An isoleucine flanked by glutamates marked the binding site on bacterial 3-dehydroquinate dehydratase, giving a largely acidic helix a hydrophobic centre. A nanobody directed at this surface was varied in successive trials, each made on the best design so far, termed the parent. All structures and outcomes described here were computed from models of the interface, and none was measured.

Target sequence: MKILLLNGVNMNMLGRRDPALYGTLTLVELEEIVSERAALIGATVVAEQSNCEGKLVDILQQTDADAVVFNAGAYSHYSYALRDCIECIAVPVVEVHMTDIYKRKEFRHTDVLADVCRARFYGNGINSYIEAVDFAVREWGKNE

Starting nanobody: EVQLVESGGGLVQAGGSLRLSCVASGITYKLFSMAWYRQPPGNERDWVATILRSGIKYADSVKGRFTVSRDNAKNTLYLQMNSLEPEDTATYYCWDYVSGIWGQGTLVTVSS

Predicted complex (target, then binder):
């Protein structure tokens, strides 16, 4: 089983932010840990990141992965382009947020991707990614 | 199954040293993607250090004082803590990112 680990806007800045809020991992380190978890449960991870909304759309449309684990960053709050893209493609998408968006400012409480994604995991830092990978392998890992 | 057991905590005077151990079972071939955290009394857990295949990272507050090491033959992760300060007082936990398992913790008390 192949999983696309997709990280959106500003996720390349992970590790340069307040460690009390976002922890200490860089994006490459996060990708390493998530890939090791996936391998343990029978999946391979291909990782991509972009700050560009249109590039994220292109990546989603062109992927040959069996499932996507997607943290869109701030795009999750307002990108109807990504929403419509996820709705159009056959590949199931599992949404991730590192933080609990409902404990943050009001404008972050809207999530326009949630109802087109198959599940959403948030508020647990890297564990939100681990939960998303576990979910994807459980739901689609049989290839039947 | 993964199981993590910390030990080596205790009472130490400021300026002293301790070595904490985290004995891992169920991950005999994987002492990567692990971390040390600490929880000061009445506070949230704080990150201390992480060991990855790509390297070892430390919180700014412990750099130069704390060192992470591994003994793969004993399936043990170590935290060597030197030049201890009262603000290092906490329950110290090891954490395995891959399995999502915490150890039970070991208490370190640094007296002034």
């Amino acid at each position: 089983m192949k999983i696309l680990l997709l990280n959106g806007v500003n996720m390349n800045m992970l590790g340069r932010r307040d460690p009390a809020l976002y922890g200490t991992l860089t994006l490459v380190e996060l990708e390493e840990i998530v890939s090791e978890r996936a391998a343990l449960i029978g999946a391979t991870v291909v990782a991509e990141q972009s700050n560009c909304e249109g590039k994220l759309v292109d990546i989603l449309q062109q992927t040959d992965a069996d499932a996507v684990v997607f943290n869109a960053g701030a795009y999750s709050h307002y990108s109807y382009a990504l929403r419509d893209c996820i709705e159009c493609i056959a590949v199931p998408v599992v949404e991730v947020h590192m933080t609990d968006i409902y404990k943050r400012k009001e404008f972050r409480h809207t999530d326009v991707l949630a109802d087109v994604c198959r599940a959403r995991f948030y508020g647990n830092g890297i564990n939100s990614y681990i939960e998303a990978v576990d979910f994807a392998v459980r739901e689609w890992g049989k290839n039947e | 199954e993964v199981q993590l057991v910390e030990s080596g905590g205790g009472l130490v005077q400021a300026g002293g040293s301790l070595r904490l151990s985290c004995v891992a079972s169920g991950i005999t071939y994987k002492l990567f993607s692990m971390a040390w955290y600490r929880q000061p009394p009445g506070n949230e857990r704080d990150w201390v250090a992480t060991i990855l295949r790509s390297g070892i990272k430390y919180a700014d507050s412990v750099k130069g004082r704390f060192t992470v090491s591994r003994d793969n033959a004993k399936n043990t992760l170590y935290l060597q803590m030197n030049s201890l300060e009262p603000e290092d007082t906490a329950t110290y936990y090891c954490w395995d990112y891959v399995s999502g398992i915490w150890g039970q913790g070991t208490l370190v008390t640094v007296s002034s």

Residues were numbered sequentially along each chain, not by an antibody scheme. In the starting model, binder L52 and Y97 lay against target I33, while binder S33, R53, S54 and K57 made polar contacts among the target's E29, E32 and E36.

## Trial 1: Position 32

The substitution F32->L shrank a CDR1 residue that had no steady contact with the target. It probably tightened binding, according to the prediction, and was carried forward. L32 grazed target E36, and binder R53 lost its salt bridge to that glutamate. These contacts did not readily explain the gain.

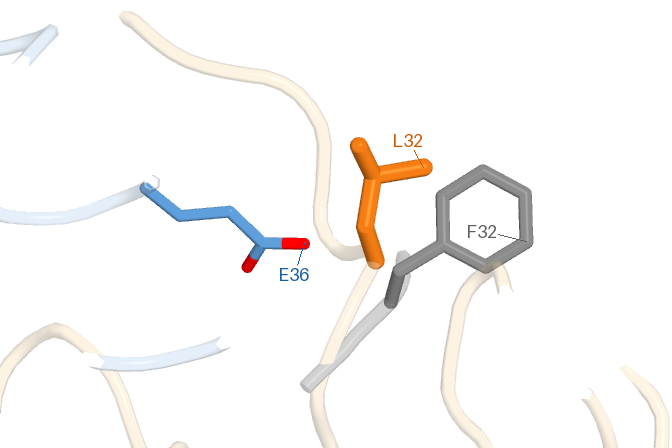
F32->L beside target E36, with the old side chain gray, the new one orange and the target's residues blue. Each close-up shows one of several predicted models, with close polar atoms joined by dashes; a bond that most other predictions lack is treated as absent in the text.

## Trial 2: Position 29

Y29->D replaced a CDR1 tyrosine resting on target L40. The binder was now predicted to engage the target far less readily, and the parent was kept. D29 lay near target E36, suggesting charge repulsion that the restored salt bridge from binder R53 could not offset.

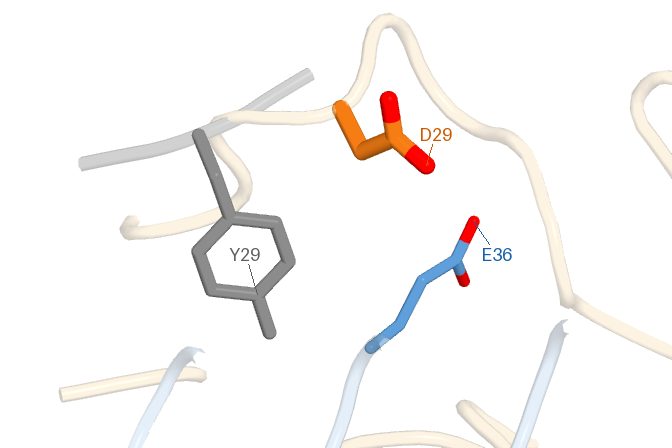
Y29->D near target E36, with the old binder laid onto the new pose.

## Trial 3: Position 97

Y97->W enlarged the CDR3 ring that covered target L25, I33 and I126. The change seemed roughly neutral in the model and was not adopted. Tryptophan met the same residues, and the backbone of binder V98 gained a hydrogen bond to target R37. The hydrophobic patch apparently accepted either large aromatic.

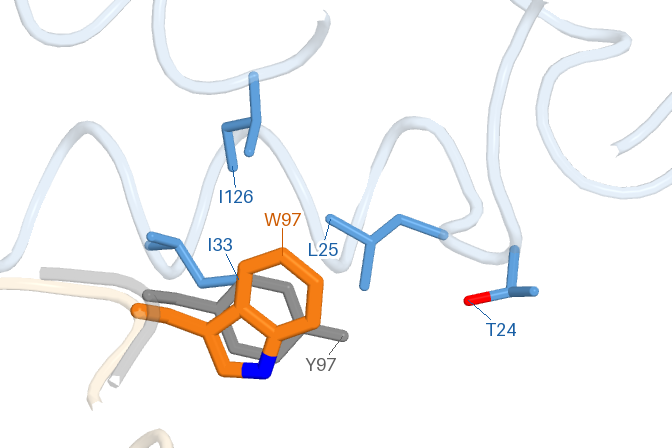
Y97->W with target T24, L25, I33 and I126.

## Trial 4: Position 29

Y29->I exchanged the ring on target L40 for a branched aliphatic chain. Predicted binding was about the same, and Y29 stayed. I29 made no steady contact, while binder S33 settled against target I33. The L40 contact thus appeared dispensable, implicating charge in the earlier aspartate result.

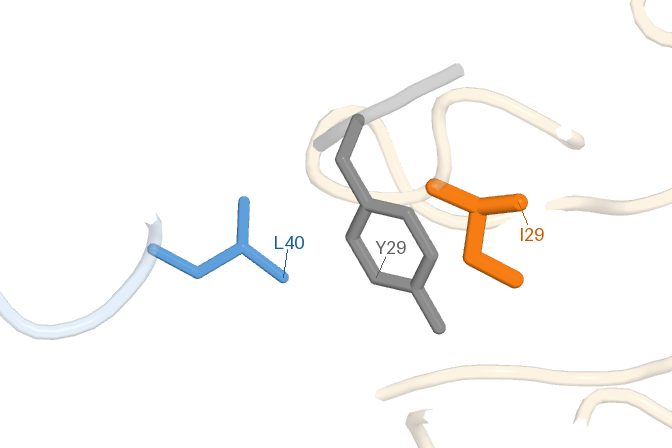
Y29->I with target L40.

## Trial 5: Positions 53 and 57

R53->K and K57->H were combined in CDR2. The R53 backbone had hydrogen-bonded to target E32, while K57 had formed a salt bridge with target E29 and a hydrogen bond to the backbone of target T24. The pair was predicted to bind much less tightly and was dropped.

K53 kept the backbone bond, and H57 hydrogen-bonded to E29 but lost the salt bridge and the link to T24. The shorter, mostly neutral histidine was the likelier cause, although it was not tested alone.

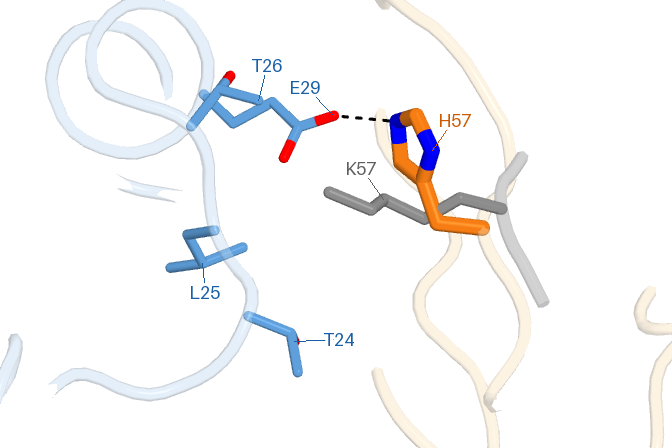
K57->H with target T24, L25, T26 and E29.

## Trial 6: Positions 54 and 100

S54->N altered a CDR2 serine that hydrogen-bonded to target E32 through both backbone and side chain, and G100->Y a CDR3 glycine that brushed target N127. The modelled binder now bound far less readily, so neither was retained. Y100 lay against target N127 and I130, but binder positions 53 and 54 lost their hydrogen bonds to E32. That loss may have outweighed the new packing.

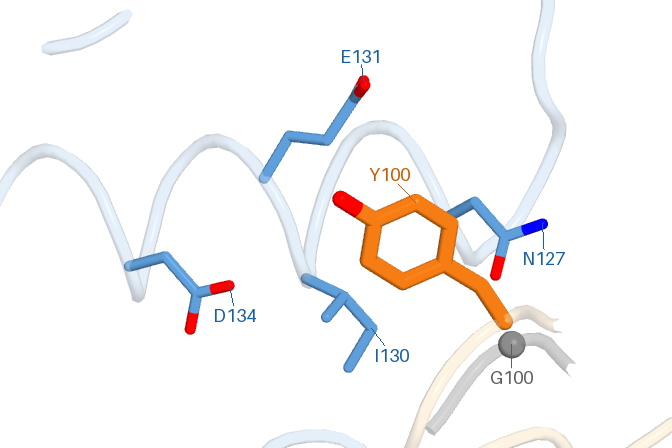
G100->Y with target N127, I130, E131 and D134.

## Trial 7: Position 52

L52->N put an amide in place of the CDR2 leucine lying against target E29 and I33. It seemed to hurt predicted binding severely and was rejected. The variant could not be reliably placed on the target, perhaps because a polar group was a poor cover for I33.

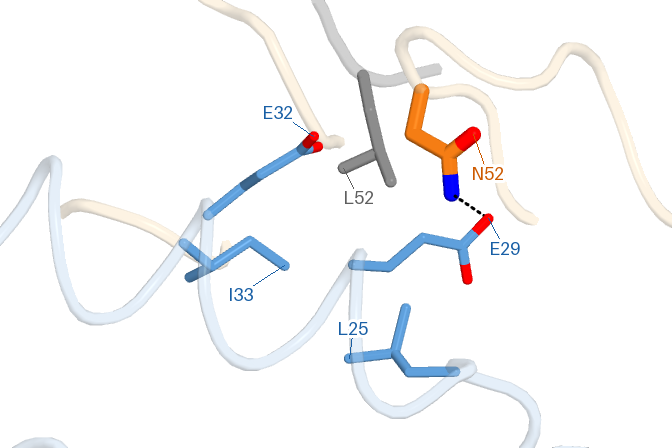
L52->N with target L25, E29, E32 and I33.

## Trial 8: Positions 52 and 97

L52->T and Y97->N changed both residues seated on target I33. Computed binding was far weaker, and the parent stood. No dependable orientation emerged. Smaller, more polar side chains probably dismantled the hydrophobic centre, though their effects could not be separated.

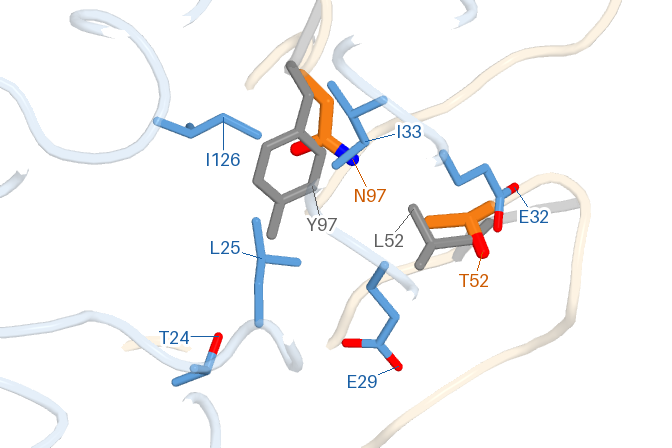
L52->T and Y97->N laid onto the earlier design's pose, near target L25, E29, I33 and I126.

## Trial 9: Positions 32 and 57

L32->N replaced the leucine grazing target E36, and K57->S the lysine spanning target T24 and E29. Together they were expected to loosen binding greatly and were discarded. N32 gained a hydrogen bond and packing with E36, whereas S57 had no steady partner. As in trial 5, losing the lysine's reach and charge was a plausible cause.

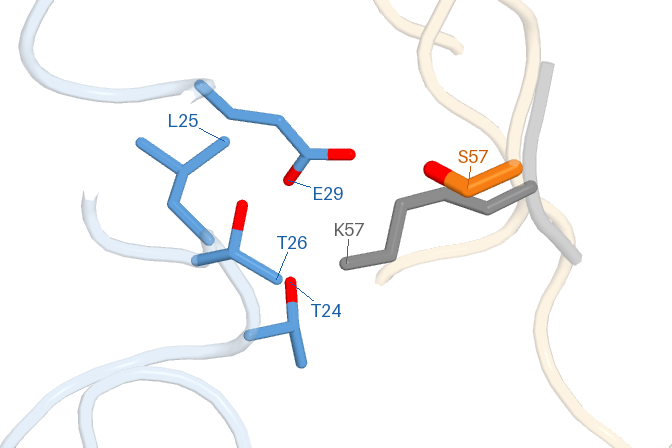
K57->S with target T24, L25, T26 and E29.

## Trial 10: Positions 32 and 97

L32->F restored phenylalanine near target E36, while Y97->A removed the ring from target L25, I33 and I126. The binder was predicted to bind far less readily, and the parent remained. Its placement was uncertain. Since the starting design had formed an interface with F32, the missing ring at 97 probably mattered more.

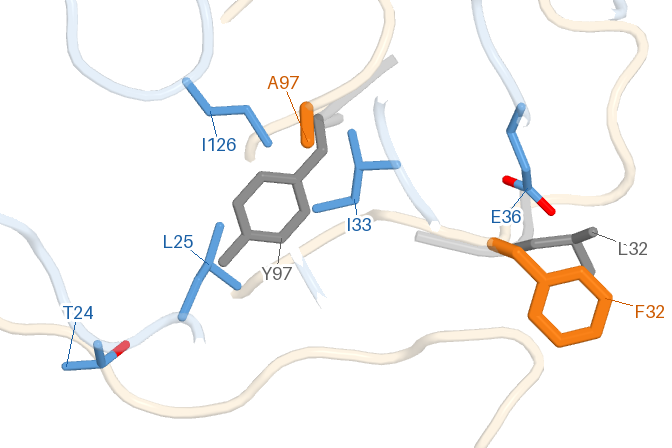
L32->F and Y97->A with target L25, I33, E36 and I126.

## Trial 11: Position 33

S33->D changed a CDR1 serine that hydrogen-bonded to target E36. It appeared very harmful to modelled binding and was not kept. D33 touched target I33 but brought negative charge close to E36. Although binder R53 and V98 gained contacts with E36, binder L52 left I33, and the CDR2 backbone lost its bonds to target E32. Repulsion may therefore have shifted the neighbouring loop.

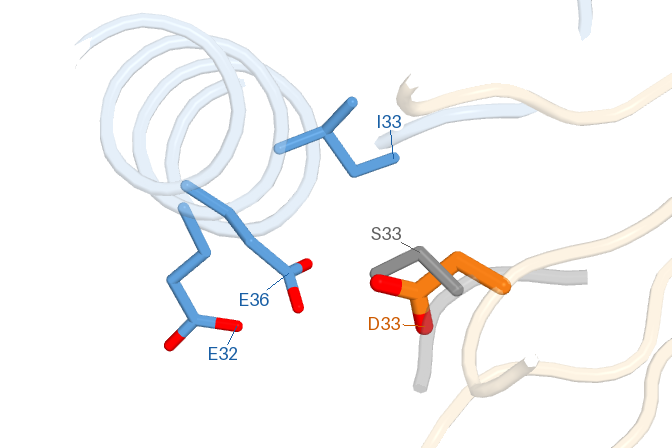
S33->D with target E32, I33 and E36.

## Trial 12: Position 52

L52->R introduced positive charge where leucine met target E29 and I33. Predicted binding was much weaker, so leucine stayed. The model gave no trustworthy arrangement, suggesting that the nearby glutamates could not compensate for lost hydrophobic packing.

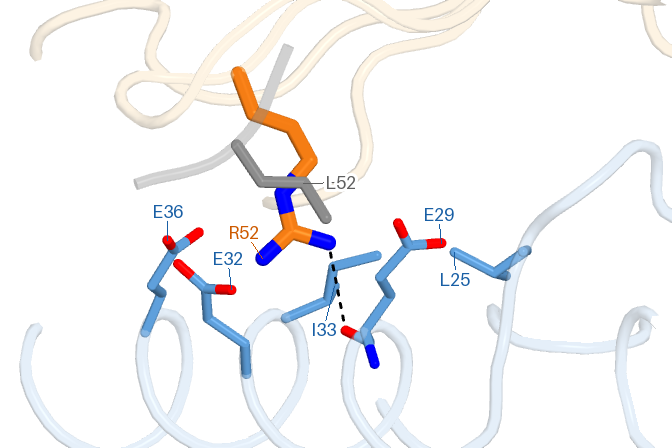
L52->R with target L25, E29, E32, I33 and E36.

## Trial 13: Positions 53 and 56

R53->K was paired with I56->T in CDR2. R53 had held target E32 through its backbone, and I56 had no steady target contact. The pair probably tightened binding in the model and entered the parent.

K53 kept the backbone bond and T56 stayed clear of the target, so the contacts explained neither the gain nor which substitution supplied it. Tolerance of K53 here did strengthen the case against H57 in trial 5.

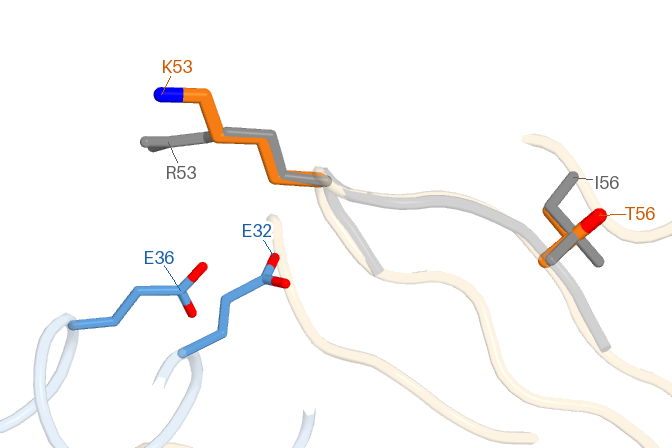
R53->K and I56->T with target E32 and E36.

## Trial 14: Position 52

L52->K placed a flexible, charged chain at the leucine's contact with target E29 and I33. The binder was now expected to bind far less readily, and the change was dropped. No reliable complex was obtained. Like asparagine and arginine, lysine presumably lacked the compact nonpolar surface needed here.

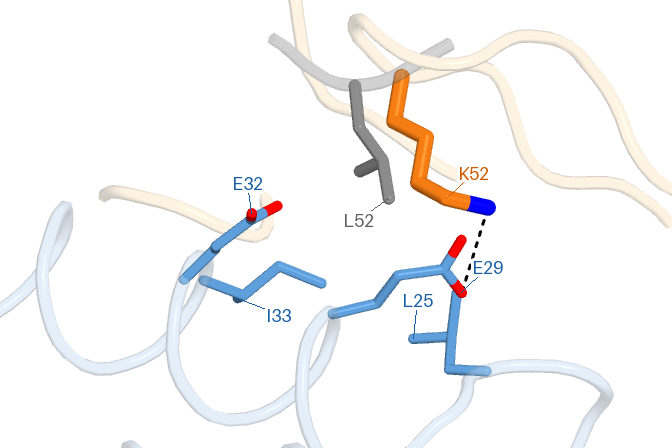
L52->K with target L25, E29, E32 and I33.

## Trial 15: Position 97

Y97->F removed the hydroxyl from a ring that, in this parent, contacted target L25 and I33. This seemed to hurt predicted binding, and tyrosine was retained. F97 kept both contacts and added target I126, so lost packing was not an evident cause. The greater length or polar group shared by tyrosine and tryptophan may have mattered.

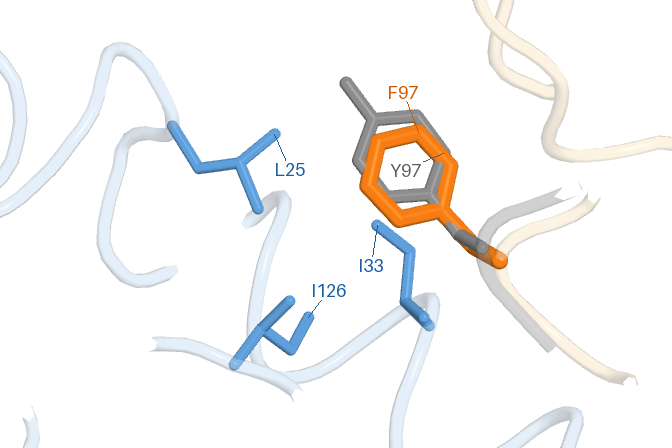
Y97->F with target L25, I33 and I126.

## Trial 16: Positions 32 and 97

L32->F and Y97->N replaced a leucine now resting against target E36 and the tyrosine on target L25 and I33. Computed binding was far weaker, and both were rejected. The binder again lacked a reliable position, as in every variant without an aromatic at 97, consistent with that ring serving as an anchor.

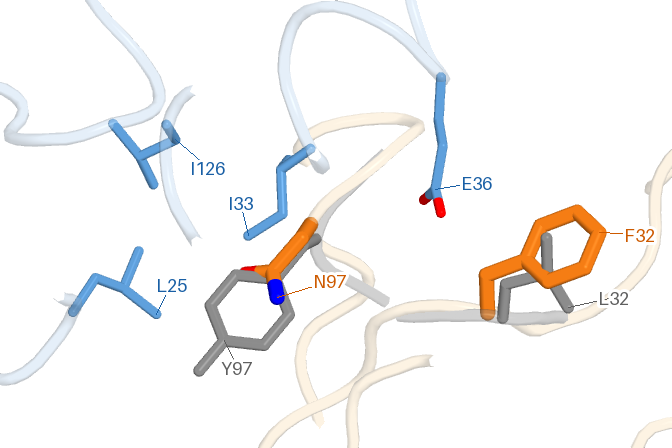
L32->F and Y97->N with target L25, I33, E36 and I126.

## Trial 17: Position 54

S54->T added a methyl group to the serine hydrogen-bonded to target E32. It was predicted to leave binding less tight and was not adopted. T54 only skimmed target E29 and E32, and binder K53 lost its backbone bond to E32. Threonine, like asparagine earlier, was probably too bulky for the loop to close around the carboxylate.

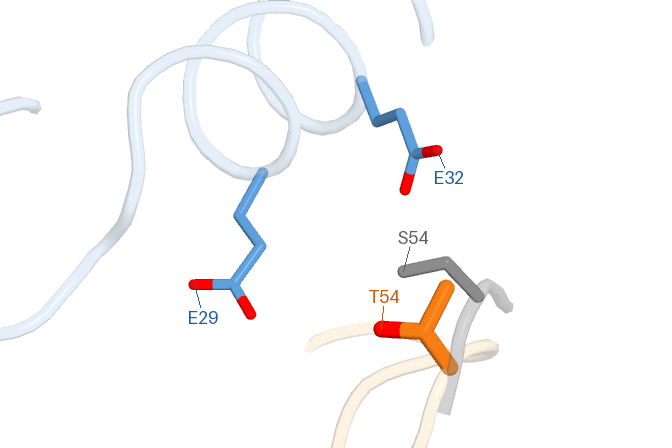
S54->T with target E29 and E32.

## Trial 18: Position 100

G100->P constrained the CDR3 glycine that brushed target N127. The modelled binder now bound more readily, and proline was kept. P100 made only light contact with target N127 and I130, but binder V98 gained packing against target E36, and the backbones of binder V98 and S99 hydrogen-bonded to target R37. Proline may have held the loop in a shape suited to those bonds.

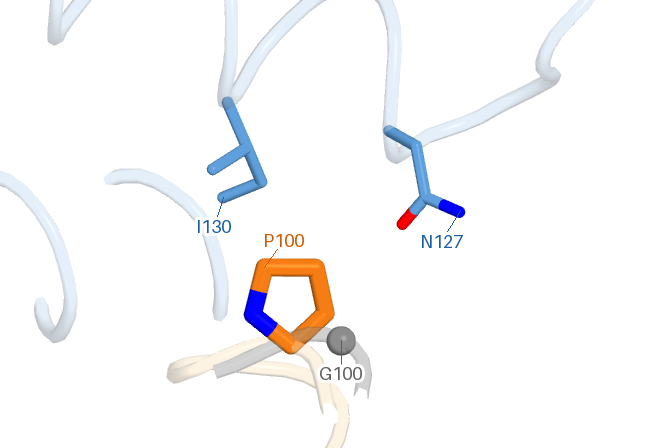
G100->P with target N127 and I130.

## The resulting design

The best design carried F32->L, R53->K, I56->T and G100->P. It was predicted to bind far better than the starting nanobody, with a confidently modelled interface.

Final sequence: EVQLVESGGGLVQAGGSLRLSCVASGITYKLLSMAWYRQPPGNERDWVATILKSGTKYADSVKGRFTVSRDNAKNTLYLQMNSLEPEDTATYYCWDYVSPIWGQGTLVTVSS

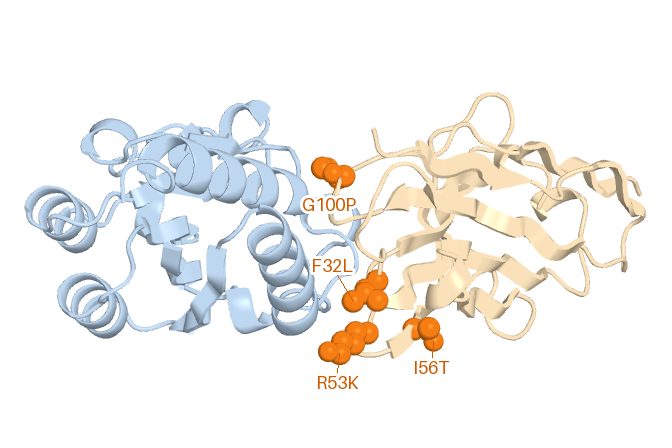
The final complex, with the target pale blue, the binder pale orange and the side chains differing from the start as orange spheres.

The predictions favored a binder that covered target I33 with leucine at 52 and tyrosine or tryptophan at 97. Around that centre, they favored serine at 33 for target E36, a small serine at 54 for target E32 and, judging from paired substitutions, lysine at 57 for target E29 and T24. Leucine at 32, proline at 100 and the binder's K53 and T56 pair helped despite little direct side-chain contact. They disfavored polar or charged residues at 52, smaller side chains at 97, added bulk at 54, and acidic residues at 29 or 33, close to target E36.